# Substitutions in a minibinder against a RidA family protein

The target is a RidA family protein from unclassified Acidobacteriota.

Target sequence: MAGGPITAPFSDAILVGNTLYLAGRIGIDPKTGKVPEKIEDEAKVLLDSEKEVLAQAGMTMDDLVYVQIACTDLSLFQKFNPIYASYFSTKDYPAREFIGAGSLLAGGHFELQAIAVKK

Starting binder: SRGELERFLAGMRERARRFLAARGIEARFIVGPFATDNAFLAEQLAALLPTEEDREELRRIFRDPNQ

Predicted complex (target, then binder):
């Protein structure tokens, strides 16, 4: 039973040494249990959740070294990308894949998985 | 039920932790609300193991927690 209920307490990440592996996740608003209707809000919810998981490992978004974003509609890149960039304090962005997907759970448009290395 | 799923996932995490620890890999699991699956984590952790037999067994633990 890979993949579970969106609200279930799955392992969001696993820390081994100084490397954090972040599971694939989508931008579900924890207050409503749903993906926000506005694309910009969905992106912010997703990125805020990644930031929070990183913080639990003593890390920040700037510690990310690899990011994959699966997106159900690649035309959304133009809306997503400026918001994504705003979460980094430097322009030393991680390696990134931005790829197409058919559909995502809960009607989400973006799913992010990542690797961070603490410096 | 939600409670049964949580116990199930906790059991899977403990089996994975013990499997990795027996092979010298100390892993700390961070639990949160909205991961969609563990496939990426399984593959990344498997890559840390030296034999394909161990890699396949770790993948199995993440995929089939019933053992």

All structures and binding effects here are computed estimates, and none has been tested experimentally.

## F to I at position 29

Q: Does F to I at position 29 affect binding?

A: It seems to: predicted binding weakens. In the binder's strand, F29 rests against target I14. With isoleucine the model cannot place the binder reliably, suggesting that a smaller, branched side chain is a poor stand-in for the ring. The starting design remains the current lead.

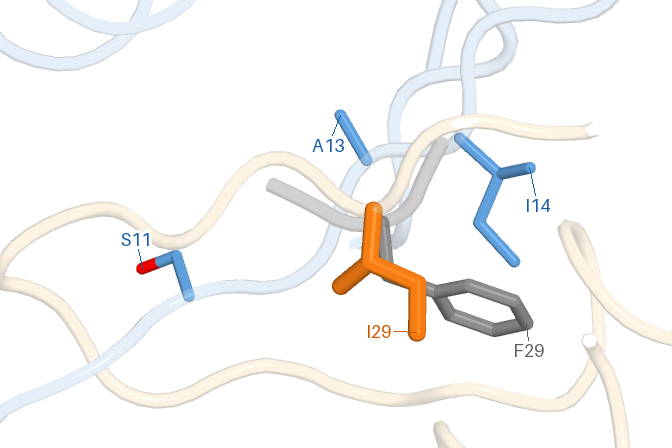
F to I at position 29 near target S11, A13 and I14, with the old side chain gray, the new one orange and target residues blue. These views use one predicted model apiece and draw its polar contacts as dashes; the text goes by what most predictions agree on, which may be fewer bonds.

## F to Y at position 34

Q: Is F to Y at position 34 bad news for binding?

A: No, it is predicted to be very good news. In the binder's loop, F34 touches target P30. Y34 instead lies against target D12, S49, E52 and V53, and its backbone hydrogen-bonds to D12. Binder N38 also gains a hydrogen bond to the target's S11 backbone. The hydroxyl may suit the ring to this fairly polar patch. This variant becomes the current lead.

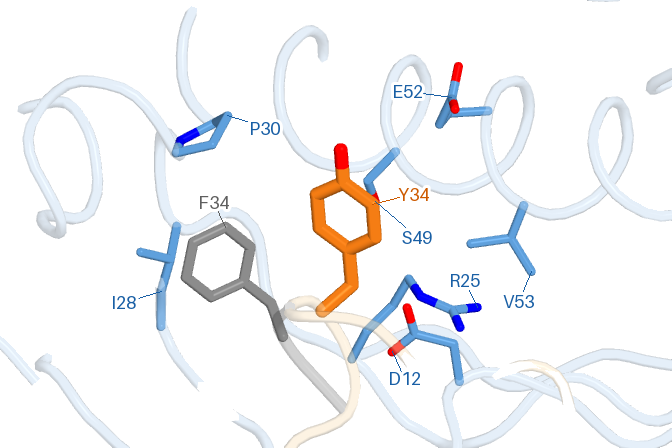
F to Y at position 34, with target D12, P30, S49, E52 and V53.

## R to H at position 28 and F to S at position 29

Q: How would R to H at position 28, with F to S at position 29, change the interaction?

A: It would weaken it greatly, by prediction. In the binder's strand, H28 keeps arginine's backbone pairing with target L15 but loses the packing there. S29 trades the ring's contact with target I14 for a hydrogen bond to S11. Lost nonpolar contact may be the cost, though neither substitution is isolated. The current lead stands.

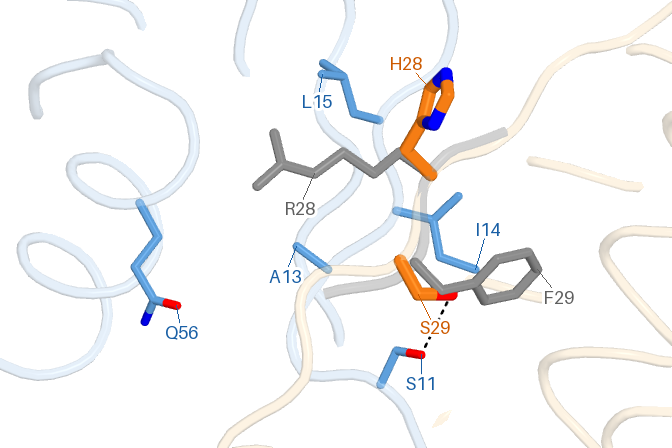
R to H at position 28 and F to S at position 29, with target S11, I14 and L15.

## F to L at position 29

Q: Is binding preserved with F to L at position 29?

A: No, predicted binding is sharply reduced, and the variant has no dependable placement. Leucine, like isoleucine, is hydrophobic, so this strand position beside target I14 probably needs the ring's size or flatness too. F29 stays.

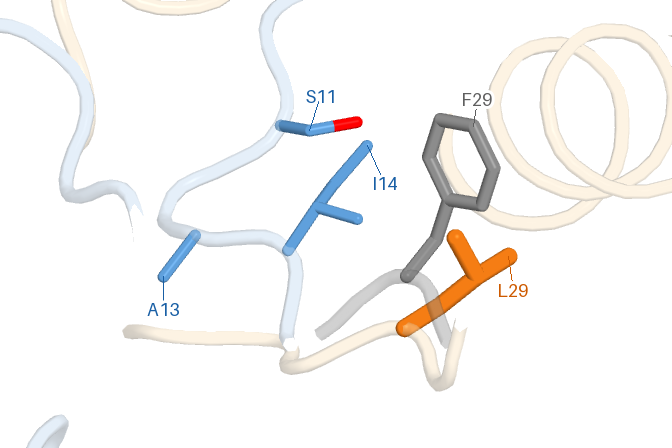
F to L at position 29, with target S11, A13 and I14.

## L to S at position 9 and Y to L at position 34

Q: Does L to S at position 9, with Y to L at position 34, affect binding?

A: It seems to: modelled binding weakens. In the binder's first helix, L9 leans on target P9, which serine only grazes. Binder L34 keeps the contacts with target D12 and S49 but loses E52 and V53. Either smaller side chain could be responsible, and neither is kept.

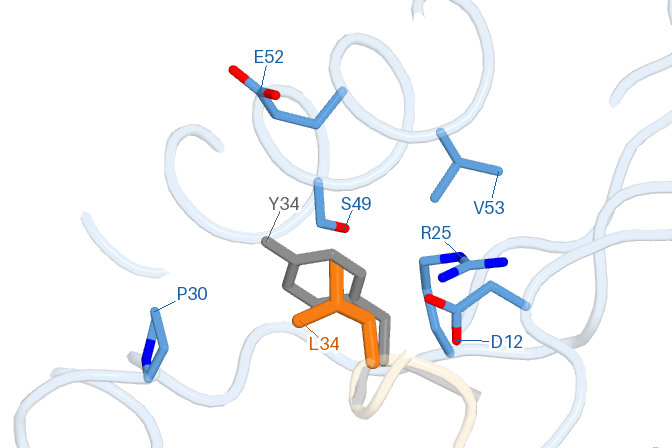
Y to L at position 34, with target D12, S49, E52 and V53.

## L to W at position 9 and A to H at position 35

Q: Is L to W at position 9, with A to H at position 35, bad news for binding?

A: Yes, the prediction is much worse. Binder W9 reaches target F10 as well as P9. In the binder's loop, however, H35 loses alanine's backbone hydrogen bond to target D12, and Y34 leaves D12 and S49 for I28. Added bulk at either position may displace the loop. The current lead is unchanged.

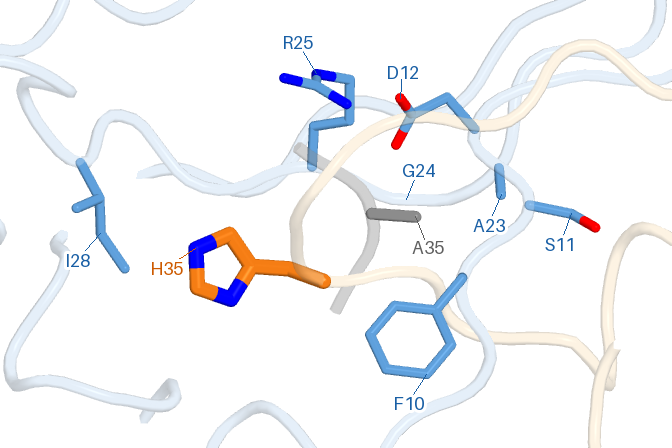
A to H at position 35, with target D12, G24 and R25.

## L to V at position 9 and D to L at position 37

Q: How would L to V at position 9, with D to L at position 37, change the interaction?

A: It is expected to weaken it greatly. Valine shortens the binder side chain that meets target P9. Leucine removes the loop's D37 charge near target E111, which might relieve repulsion. Yet the binder's position becomes uncertain, leaving no contacts to explain the result. Both substitutions are dropped.

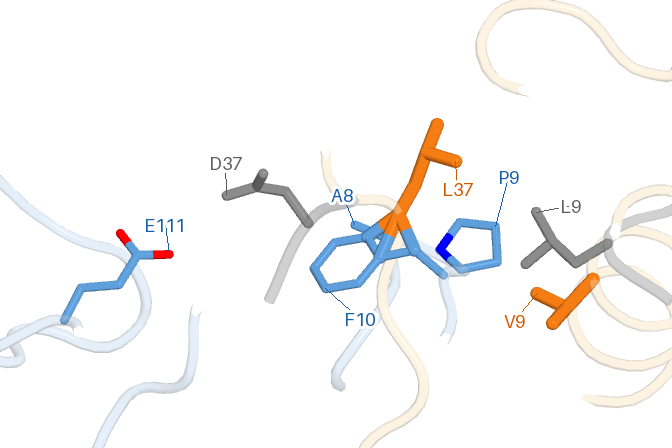
D to L at position 37 and L to V at position 9, with target P9, F10 and E111.

## P to A at position 33

Q: Is binding preserved with P to A at position 33?

A: No, computed binding falls steeply. The binder's P33 only brushes target I6 and D12. A33 gains a backbone hydrogen bond to D12, but neighbouring Y34 loses its packing against target D12, E52 and V53. Proline's rigidity may hold the loop in shape, and it stays.

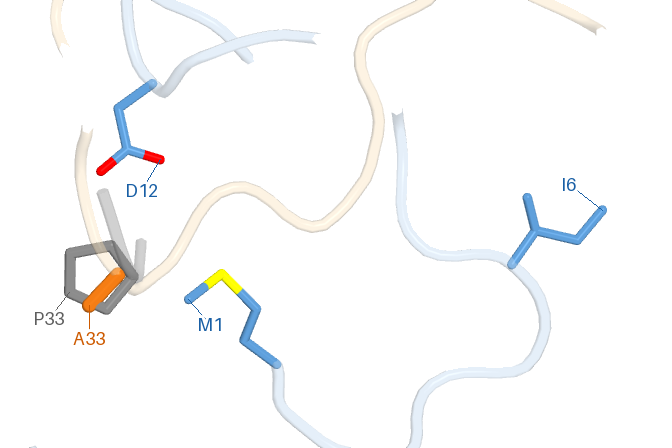
P to A at position 33, with target M1, I6 and D12.

## L to S at position 9 and Y to V at position 34

Q: Does L to S at position 9, with Y to V at position 34, affect binding?

A: It seems to: predicted binding weakens greatly. Binder S9 touches target P9 and hydrogen-bonds to the A8 backbone. Binder V34 abandons tyrosine's patch for target R25 and I28. The earlier S9 variant with L34 loses less, so short, branched valine appears to suit this loop less well than leucine. The current lead holds.

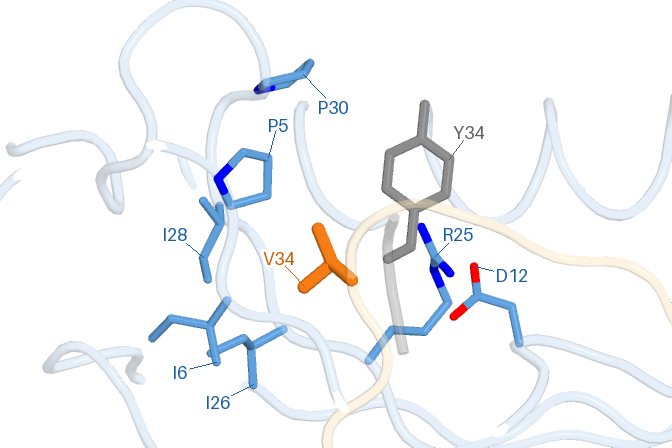
Y to V at position 34, with target D12, R25 and I28.

## Y to S at position 34

Q: Is Y to S at position 34 bad news for binding?

A: Yes, the model makes it very bad news. Binder S34 merely skims target D12 and S49, loses E52 and V53, and gives up the backbone hydrogen bond to D12. A hydroxyl without the ring's reach seems insufficient. Y34 stays.

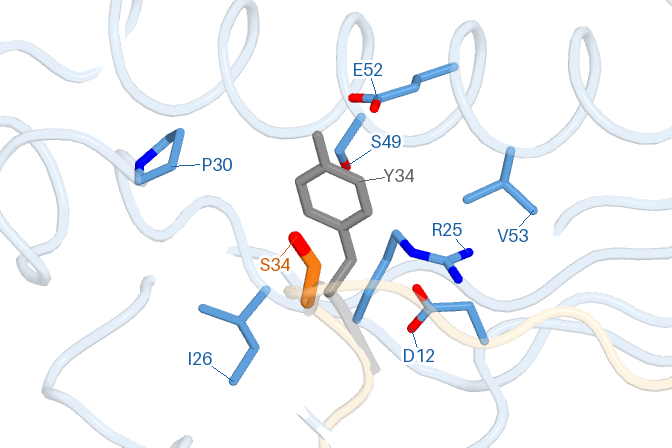
Y to S at position 34, with target D12, S49, E52 and V53.

## I to M at position 30

Q: How would I to M at position 30 change the interaction?

A: It would weaken it greatly, according to the model. Binder I30 pairs its backbone with target D12 and A13 and nestles against A13 and Q56. With methionine, no reliable complex emerges. Branched isoleucine favors strands and may brace this pairing better than a flexible chain. I30 is retained.

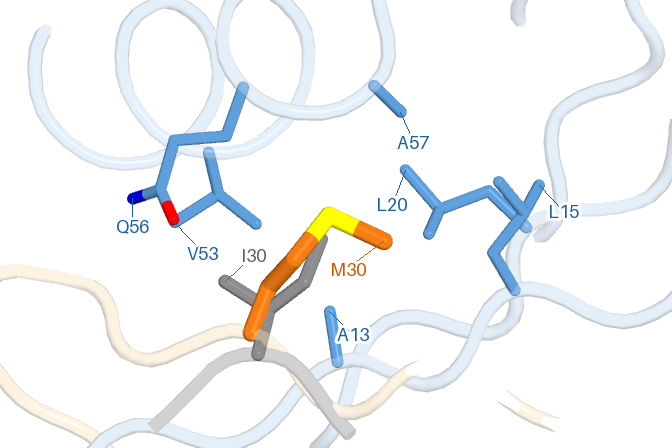
I to M at position 30, with target A13, Q56 and A57.

## N to F at position 38

Q: Is binding preserved with N to F at position 38?

A: No, predicted binding is much reduced. In the binder's second helix, N38 touches target F10 and hydrogen-bonds to the S11 backbone. F38 touches S11, but its ring cannot make that bond. Binder Y34 also loses target D12, so the bulk may disturb the loop. The variant is set aside.

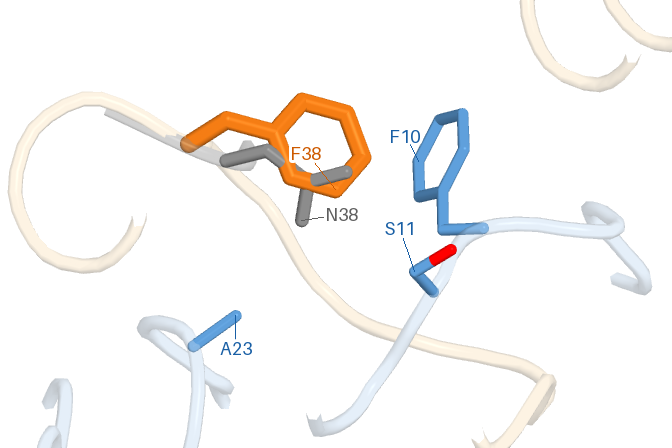
N to F at position 38, with target F10, S11 and A23.

## F to M at position 40

Q: Does F to M at position 40 affect binding?

A: It seems to: modelled binding drops sharply. From the binder's second helix, F40 covers target Y66, Q113, A114 and I115, whereas M40 reaches only Q113. A broad ring probably fills this surface better than a slender chain. F40 stays.

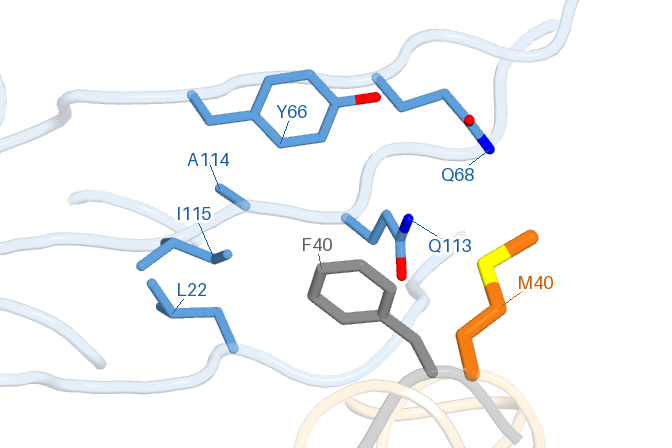
F to M at position 40, with target Y66, Q113, A114 and I115.

## I to S at position 25 and V to I at position 31

Q: Is I to S at position 25, with V to I at position 31, bad news for binding?

A: Yes, predicted binding is far poorer. The binder's I25, in a loop, meets target V16, while its strand residue V31 lightly touches target S11 and D12. The variant cannot be placed with confidence. Lost hydrophobic contact or crowding of the strand could each contribute. Neither substitution is carried forward.

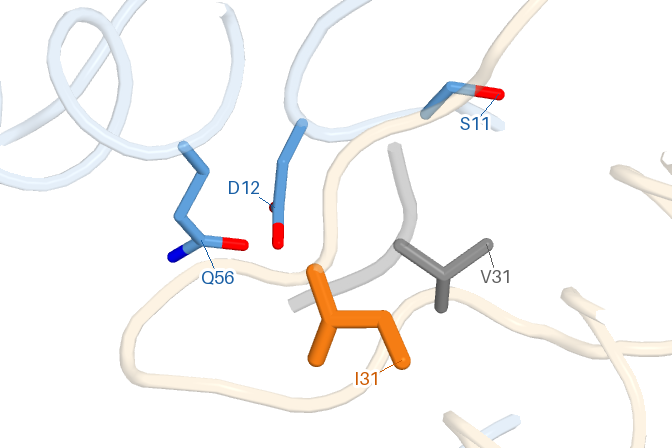
V to I at position 31, with target S11, D12 and Q56.

## M to Q at position 12 and N to Q at position 38

Q: How would M to Q at position 12, with N to Q at position 38, change the interaction?

A: It is predicted to strengthen it greatly. Position 12, in the binder's first helix, has no lasting target contact before or after. Binder Q38 keeps asparagine's contact with target F10 and hydrogen bond to the S11 backbone, while binder A35 gains contact with F10. The longer amide may fit better, but the contacts explain little and neither substitution can take sole credit. This variant becomes the current lead.

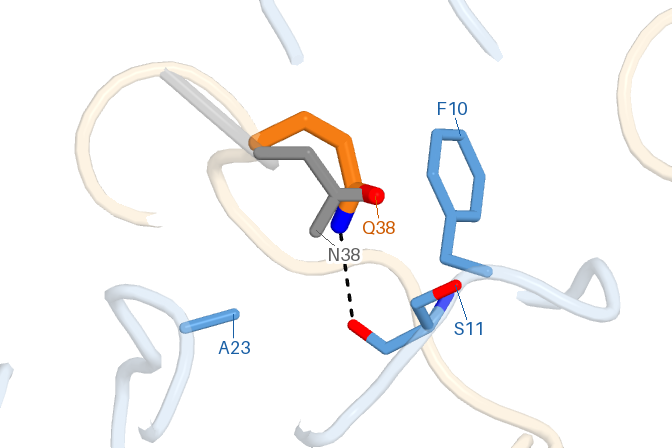
N to Q at position 38, with target F10, S11 and A23.

## L to S at position 5 and Q to R at position 38

Q: Is binding preserved with L to S at position 5 and Q to R at position 38?

A: No, computed binding is greatly reduced. In the binder's first helix, S5 loses leucine's contact with target A8. Binder R38 still touches target F10 but loses the hydrogen bond to S11. Either loss may outweigh the contacts binder T36 gains with target L105 and E111. The current lead stands.

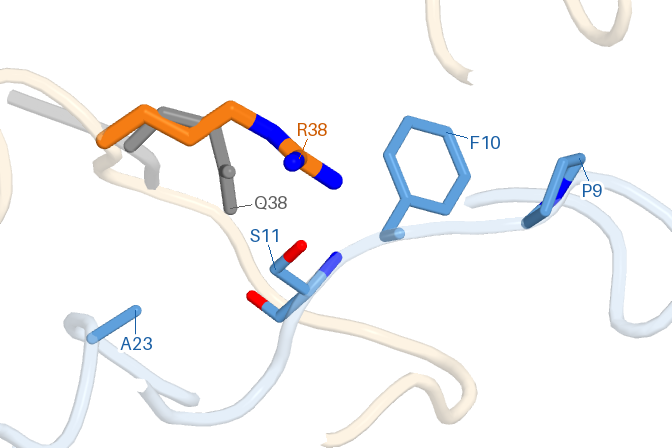
Q to R at position 38, with target F10, S11 and A23.

## The best design

The best design carries F to Y at position 34, M to Q at position 12 and N to Q at position 38, and is predicted to bind far better than the start.

Final binder: SRGELERFLAGQRERARRFLAARGIEARFIVGPYATDQAFLAEQLAALLPTEEDREELRRIFRDPNQ

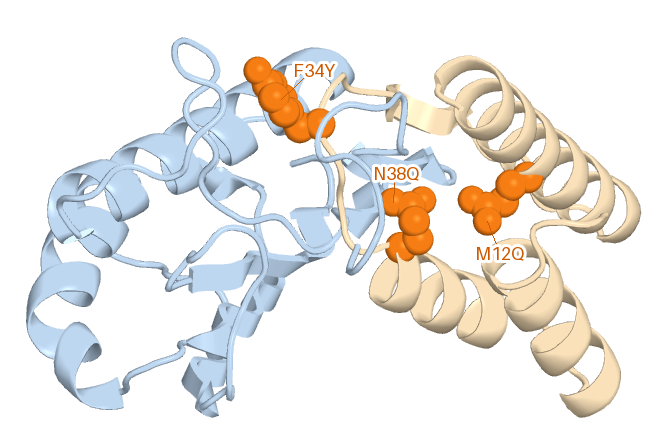
The whole final complex, with the target pale blue, the binder pale orange and side chains that differ from the start as orange spheres.

## What this target wants

The predictions favor a binder strand paired with target D12, A13 and L15, with aromatic F29 against target I14 and branched I30 against A13 and Q56. In the binder's second helix, they favor the F40 ring over target Y66 and Q113 to I115, and an amide at position 38 bonding to the target's S11 backbone. Binder L41, never varied, adds hydrophobic contact with target I14, Y21 and L22.

In the binder's loop, they favor rigid P33 and large, polar-tipped Y34. The final model puts Y34 against target T7 and I28, so its preferred chemistry is clearer than its exact partners.

They disfavor replacing the rings at binder positions 29, 34 and 40 with smaller or more flexible side chains, loosening position 30 or 33, and putting phenylalanine at 38. On the weaker evidence of paired substitutions, they also favor keeping binder L5, L9, I25, R28 and A35, and avoiding arginine at 38.